# Side-chain choices in a minibinder against a DUF7668 protein

The target was a DUF7668 domain-containing protein from an uncultured Acetatifactor species. Its site consisted of β-strands bearing both hydrophobic and acidic side chains, together with nearby loops, a helix and the end of the chain.

Target sequence: MEETINKIVNMLNKRKYTLEDIKELEKGELPHLAEPIVKKVVDLLAERKYSEVFEIVEMASWPVDPNTEEMSTWSVEDLQEAVDGFLELNELPYMDKFGVPCDFHPQYEYHQLSCILYRDGRGFSADYDLTTDGELNDLTLQMEFLFTDANTMKPIFLAVHVM

Starting binder, a helical protein of 77 residues: FSLASYKKLRKDVLQILFRKYGGGINYRILSIIAYIGIMEYIEEHNDVGNVDAAAEFIAKRIDENRNEMIRRARKML

This is the structural model for those sequences.
Amino acid sequence: MEETINKIVNMLNKRKYTLEDIKELEKGELPHLAEPIVKKVVDLLAERKYSEVFEIVEMASWPVDPNTEEMSTWSVEDLQEAVDGFLELNELPYMDKFGVPCDFHPQYEYHQLSCILYRDGRGFSADYDLTTDGELNDLTLQMEFLFTDANTMKPIFLAVHVM
Amino acid sequence: FSLASYKKLRKDVLQILFRKYGGGINYRILSIIAYIGIMEYIEEHNDVGNVDAAAEFIAKRIDENRNEMIRRARKML
């Protein structure tokens, strides 16, 4: 992990890369780095163990109002409502664990887990499209991974919502 | 249109938009801008396959009304 992150950060800092180099990272190394943590989060959501998500990732914060310095963040109740409320509203019995592939026959390249490298070298994002019984259920898990000075990454839970 | 086709369009468009605007609009805000823009694109053009057209449609709106697009996205946080 540290070697891979160091290579990515050095590549970006030295500006020694092509667009195809970035695309290859986004299809290969970045999903590979994200997968162990995305899997843990997805499996916890599928098991409805919402408080345990807070133990393995940092939850994002955002301003309550653009005109105020007051910040809001996820509570366990917010996460429960986002997932259980969605399932209930859509009459879905559960969410699948990680790795249950979409029952979708693509005519084109589709990645259930997709990543975007931040060009400033801060880190990368990871989106995972959620399913029920192998079919997309309209929710997407959004996470980001911020690189540290020790060439590790800090996982951040951004959102789970319709997108 | 299928949900999978929409999800692919959103992801491909977001990749393009992030390469252009990611220096000035953070990922979370830009992902919501892309969501809004794609819903509007599909409604107006009835198309989920033309990634470049959708990205151009949204880029024009960002270029012409950047602060408004950011404001709309912040409301959805």

Each round compared a variant with the reference, the best design up to that point, and substitutions were carried forward only where stated. All structures and changes in binding came from computation, not experiment.

## The strand face and its borders

Round 1 combined R19M with Y35Q and underperformed heavily in silico. Methionine on binder helix 1 still touched target L19 but lost arginine's salt bridge to target E26. On helix 2, glutamine only grazed target M163, where tyrosine had packed. Either loss could have mattered.

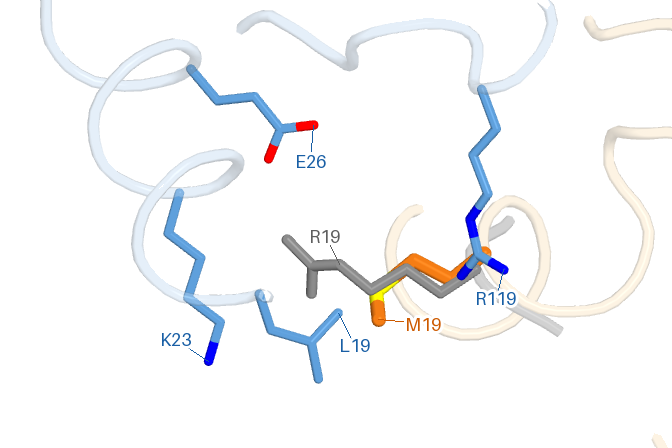
R19M, with the old side chain in gray, the new in orange, and target L19, K23, E26 and R119 in blue. These views use one predicted model apiece and draw its polar contacts as dashes; the text follows the consensus of the predictions, so the two can differ.

In round 2, L3G and F18L together underperformed. Glycine, lacking a side chain, gave up target L136 and D138, while binder L18 reached target I116 but no longer Y118. The binder also shifted, and neither substitution could be blamed alone.

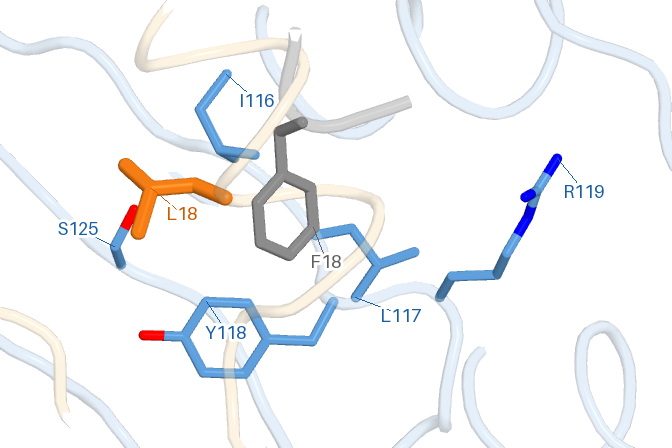
F18L beside target I116 and Y118.

Round 3, F18I with K20M, also fell short of the reference. Isoleucine kept target I116 and Y118, and methionine's backbone hydrogen-bonded to target R119. However, the binder moved, separating its L3 and A4 from the target's loops.

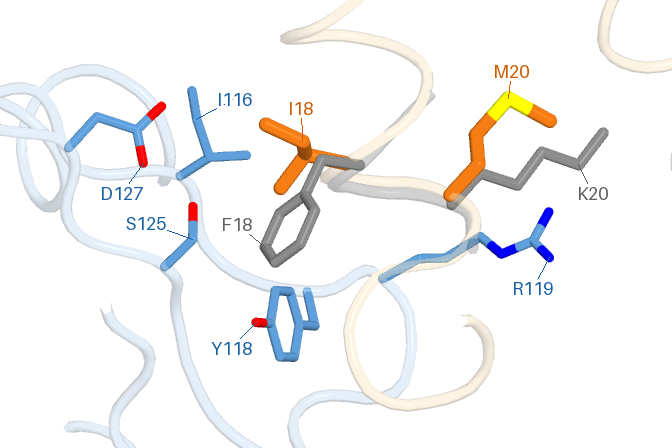
F18I and K20M near target I116, Y118 and R119, with the old binder superimposed on the new pose.

Y27N, alone in round 4, underperformed in silico. Tyrosine had lain against target Y118, S125 and L158 while hydrogen-bonding to D127 and Q142. Asparagine bonded to target Y118 and E144 instead, in an altered pose; it was probably too short to span the same strands.

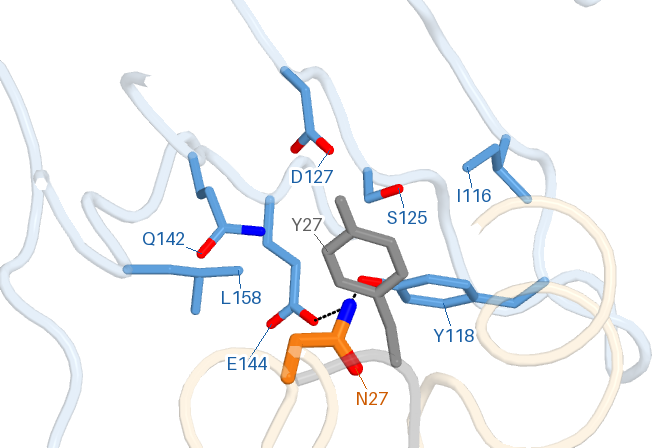
Y27N among target Y118, D127, Q142, E144 and L158.

## Helix 1 and the acidic patch

Round 5 introduced K11N, which outperformed by a wide margin in silico and entered the reference. Lysine had formed a salt bridge with target D129 and hydrogen bonds with H111, Q112 and S114, whereas asparagine hardly reached the target. Those losses did not explain the gain, although a shorter side chain may have eased crowding beside binder K7, which now lay against target Y110.

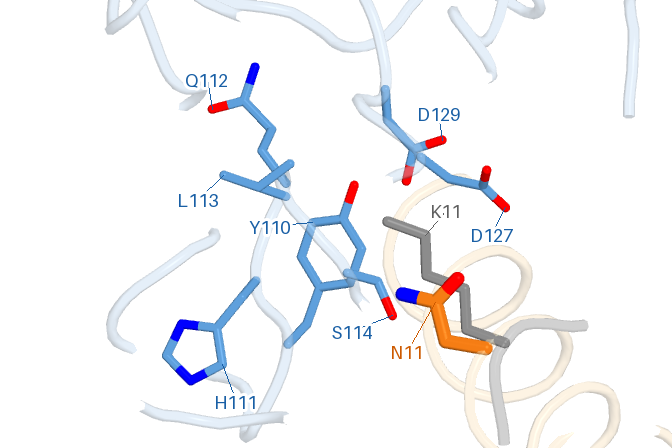
K11N near target Y110, H111, Q112, S114 and D129.

Pairing L3H with Y35I in round 6 caused a large drop in predicted binding. Histidine lost leucine's packing against target L136 and N137, and isoleucine kept little of tyrosine's contact with target V162 and M163. As in round 1, the cost of replacing binder Y35 was not isolated.

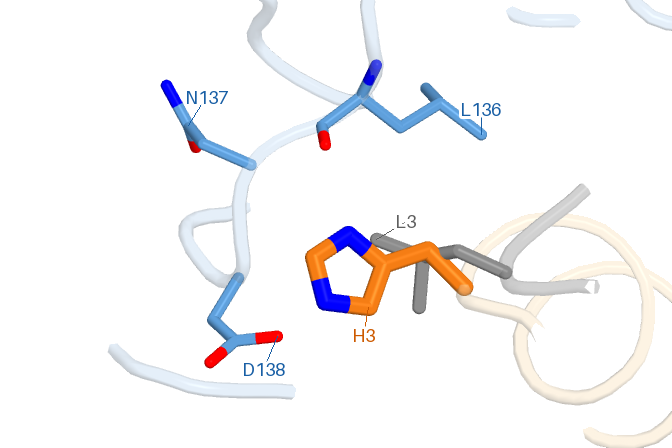
L3H beside target L136, N137 and D138.

In round 7, K7N underperformed severely. Lysine had paired with target D129 and hydrogen-bonded to T140 and the D138 backbone. The variant could not be placed reliably, suggesting that this acidic patch needed lysine's reach and positive charge.

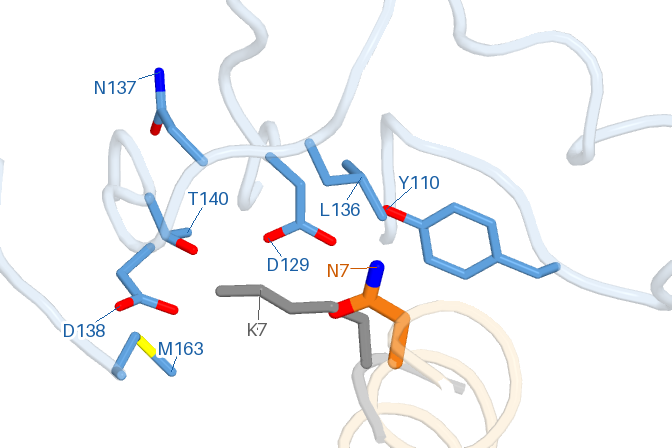
K7N, overlaid on the earlier pose, near target D129, D138 and T140.

## The binder's loop and the length of helix 1

Round 8 tested N26R, which outperformed in silico and was kept. Neither residue made a lasting target contact from this binder loop, so direct contacts offered no explanation. Added positive charge may have suited the acidic target.

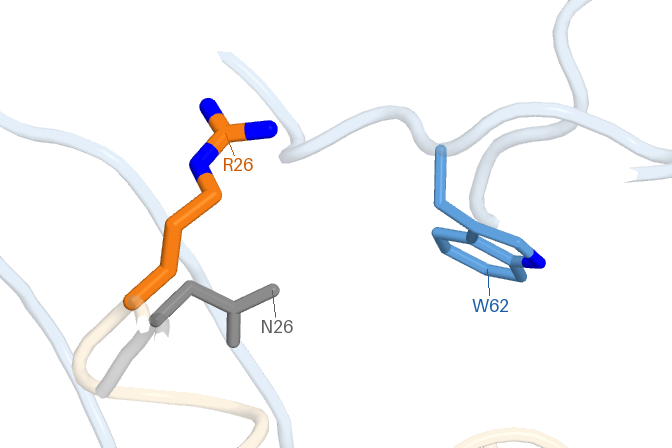
N26R with target W62.

F18I, alone in round 9, performed about as well as the reference. Isoleucine held target I116 but lost Y118, implying that an aromatic ring was dispensable here. The reference retained F18.

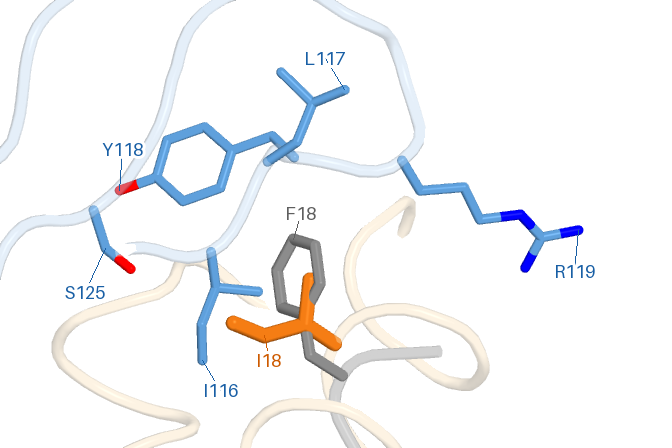
F18I beside target I116 and Y118.

With A4H in round 10, predicted binding was essentially unchanged. Alanine had only brushed the target; histidine rested against target C102, Y110 and L136 and hydrogen-bonded to the D103 backbone. The cost of stripping water from polar groups may have offset these additions.

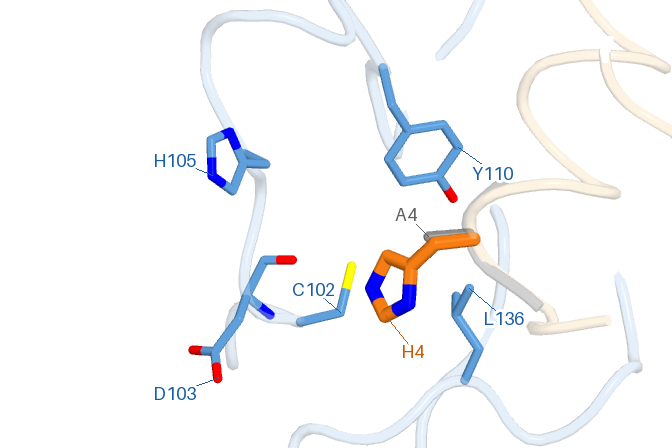
A4H among target C102, D103, Y110 and L136.

Round 11 joined K7Y to Q15Y and greatly underperformed. Binder Y7 packed against target F104, D129 and L136 but lacked lysine's charge and its hydrogen bonds to D138 and T140. Binder Y15 bonded to target E26 in place of the C115 backbone, and the pose changed. Round 7 made the missing lysine the likelier cause.

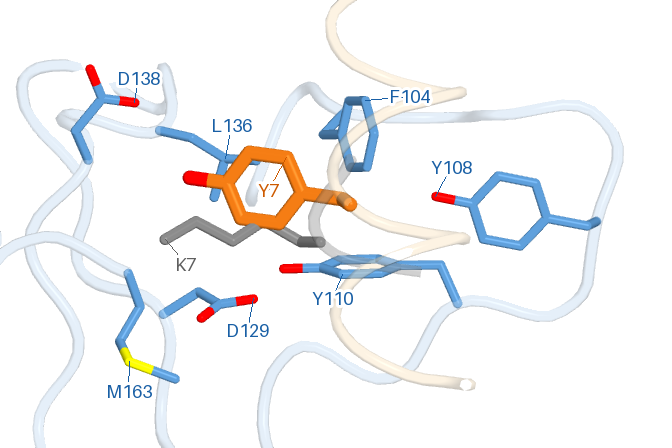
K7Y near target F104, D129, L136 and D138.

L3Y underperformed in round 12. Tyrosine met the same target residues as leucine, L136, N137 and D138, so the contacts left the result unexplained. Perhaps the rigid ring fitted this loop less comfortably.

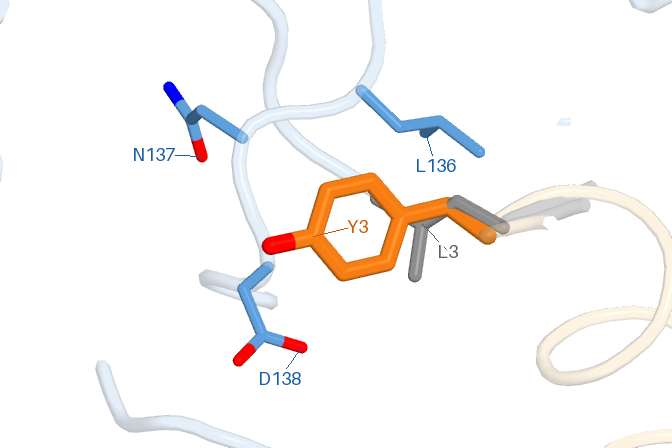
L3Y beside target L136, N137 and D138.

In round 13, K7W with L14M fell far below the reference in silico. Binder K7 had engaged the acidic patch and L14 had touched target I116, but the variant had no dependable pose. A bulky, neutral indole was presumably a poor replacement for lysine, though methionine may have contributed.

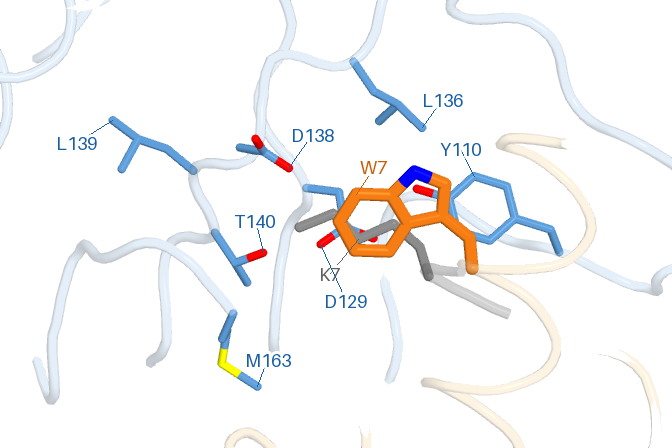
K7W, overlaid on the earlier pose, near target Y110, D129, D138 and T140.

## The target's W62 loop and neighboring strands

Round 14 brought R28L and R74L, which together outperformed in silico and were both retained. Binder L28 kept target L158 but released W62. On helix 4, L74 covered target W62, P63, D65 and P66, where arginine had reached only P66. Leucine plausibly suited these tryptophan and proline rings, but neither substitution was tested separately.

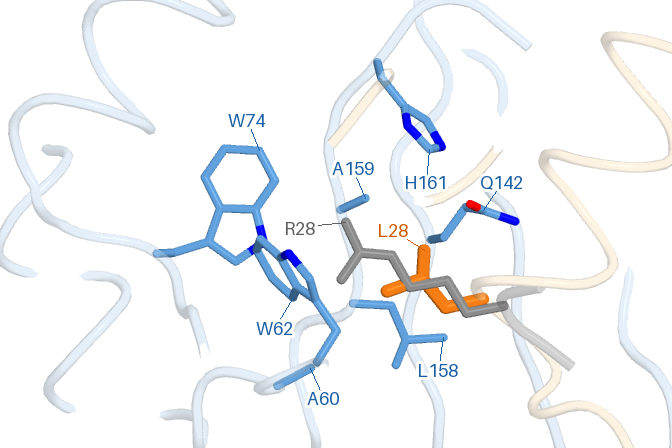
R28L near target W62, L158 and H161.

R19W and L74W followed in round 15, and the pair underperformed. Binder W19 removed a positive charge near target R119 and packed against it and target L19. Binder W74 kept leucine's partners and added a hydrogen bond to the target P63 backbone. Contacts elsewhere disappeared, including binder R71 with target P66, so the extra bulk may have disturbed the fit.

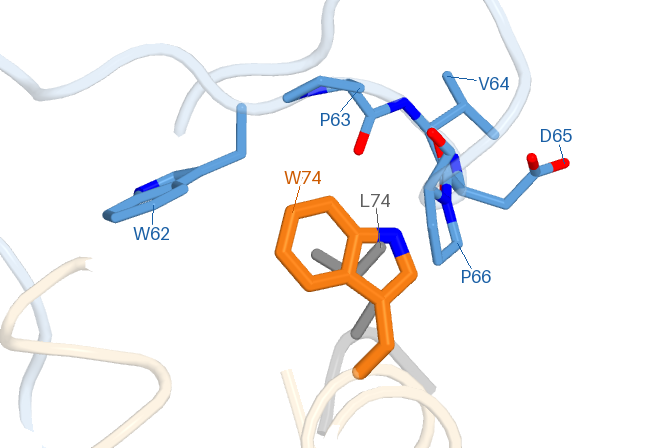
L74W beside target W62, P63, D65 and P66.

Round 16 combined R10K and N11R, with a steep fall in predicted binding. Binder K10 held target M163 but lost arginine's salt bridge to D129 and hydrogen bond to T140. Binder R11 reached target Y108 and E109, yet restored a long cation where asparagine had outperformed lysine. Both substitutions were plausible causes.

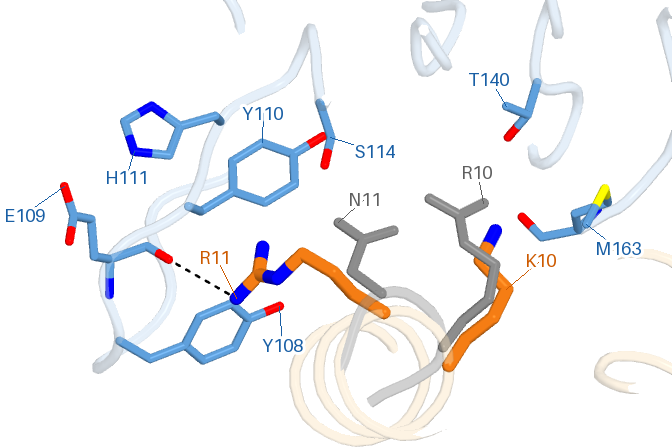
R10K and N11R among target Y108, E109, T140 and M163.

In round 17, L28Y underperformed sharply. Tyrosine kept target L158, added W62 and hydrogen-bonded to the S61 backbone, while binder R26 lost its own bond to S61 and paired with target E144. The ring may have crowded this corner, but the contacts did not account for so large a penalty.

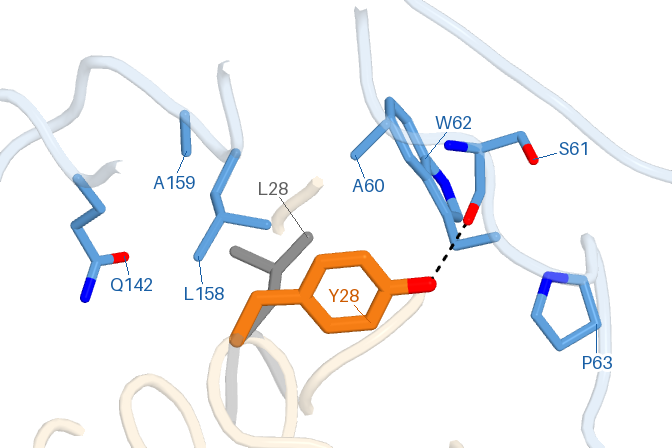
L28Y near target S61, W62 and L158.

Round 18, F18Y with V48I, came out roughly level with the reference and was not adopted. Tyrosine preserved packing against target I116 and Y118 and added a hydrogen bond to the R119 backbone, without evident benefit. Binder position 48, in a loop, made no persistent target contact with either side chain.

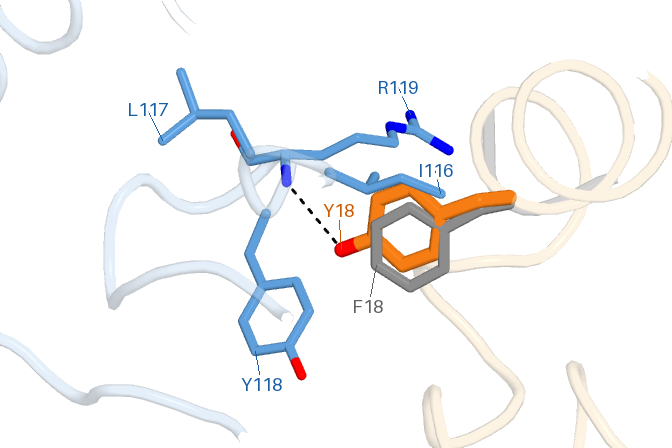
F18Y beside target I116, Y118 and R119.

## What this target wants from a binder

The best design in the series was that of round 14, carrying K11N, N26R, R28L and R74L. It far outperformed the start in silico, and its interface was predicted with confidence.

Final sequence: FSLASYKKLRNDVLQILFRKYGGGIRYLILSIIAYIGIMEYIEEHNDVGNVDAAAEFIAKRIDENRNEMIRRALKML

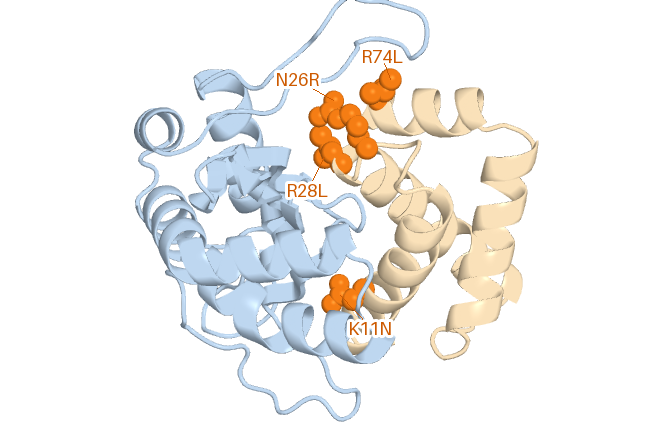
The whole final complex, with the target in pale blue, the binder in pale orange, and side chains differing from the start as orange spheres.

The predictions favored long, positive side chains at binder positions 7 and 10, facing target D129 and T140. The evidence was strongest for K7, since every variant lacking it fared far worse; R10 was replaced only in a pair. At neighboring position 11, short, neutral asparagine was preferred to another cation, whereas arginine helped at loop position 26.

Around this charged center, the models favored binder Y27 across the strands, L3 against target L136, and leucines at 28 and 74, taken together, against target L158 and the W62 loop. Binder Y35 against target M163 also appeared worth keeping, though only paired substitutions tested it. Position 18 accepted phenylalanine, isoleucine or tyrosine over target I116.

The computed outcomes argued against removing the binder's charge at 7, shortening Y27 to asparagine, or placing tyrosine at 3 or 28. Larger side chains often added contacts without improving predicted binding.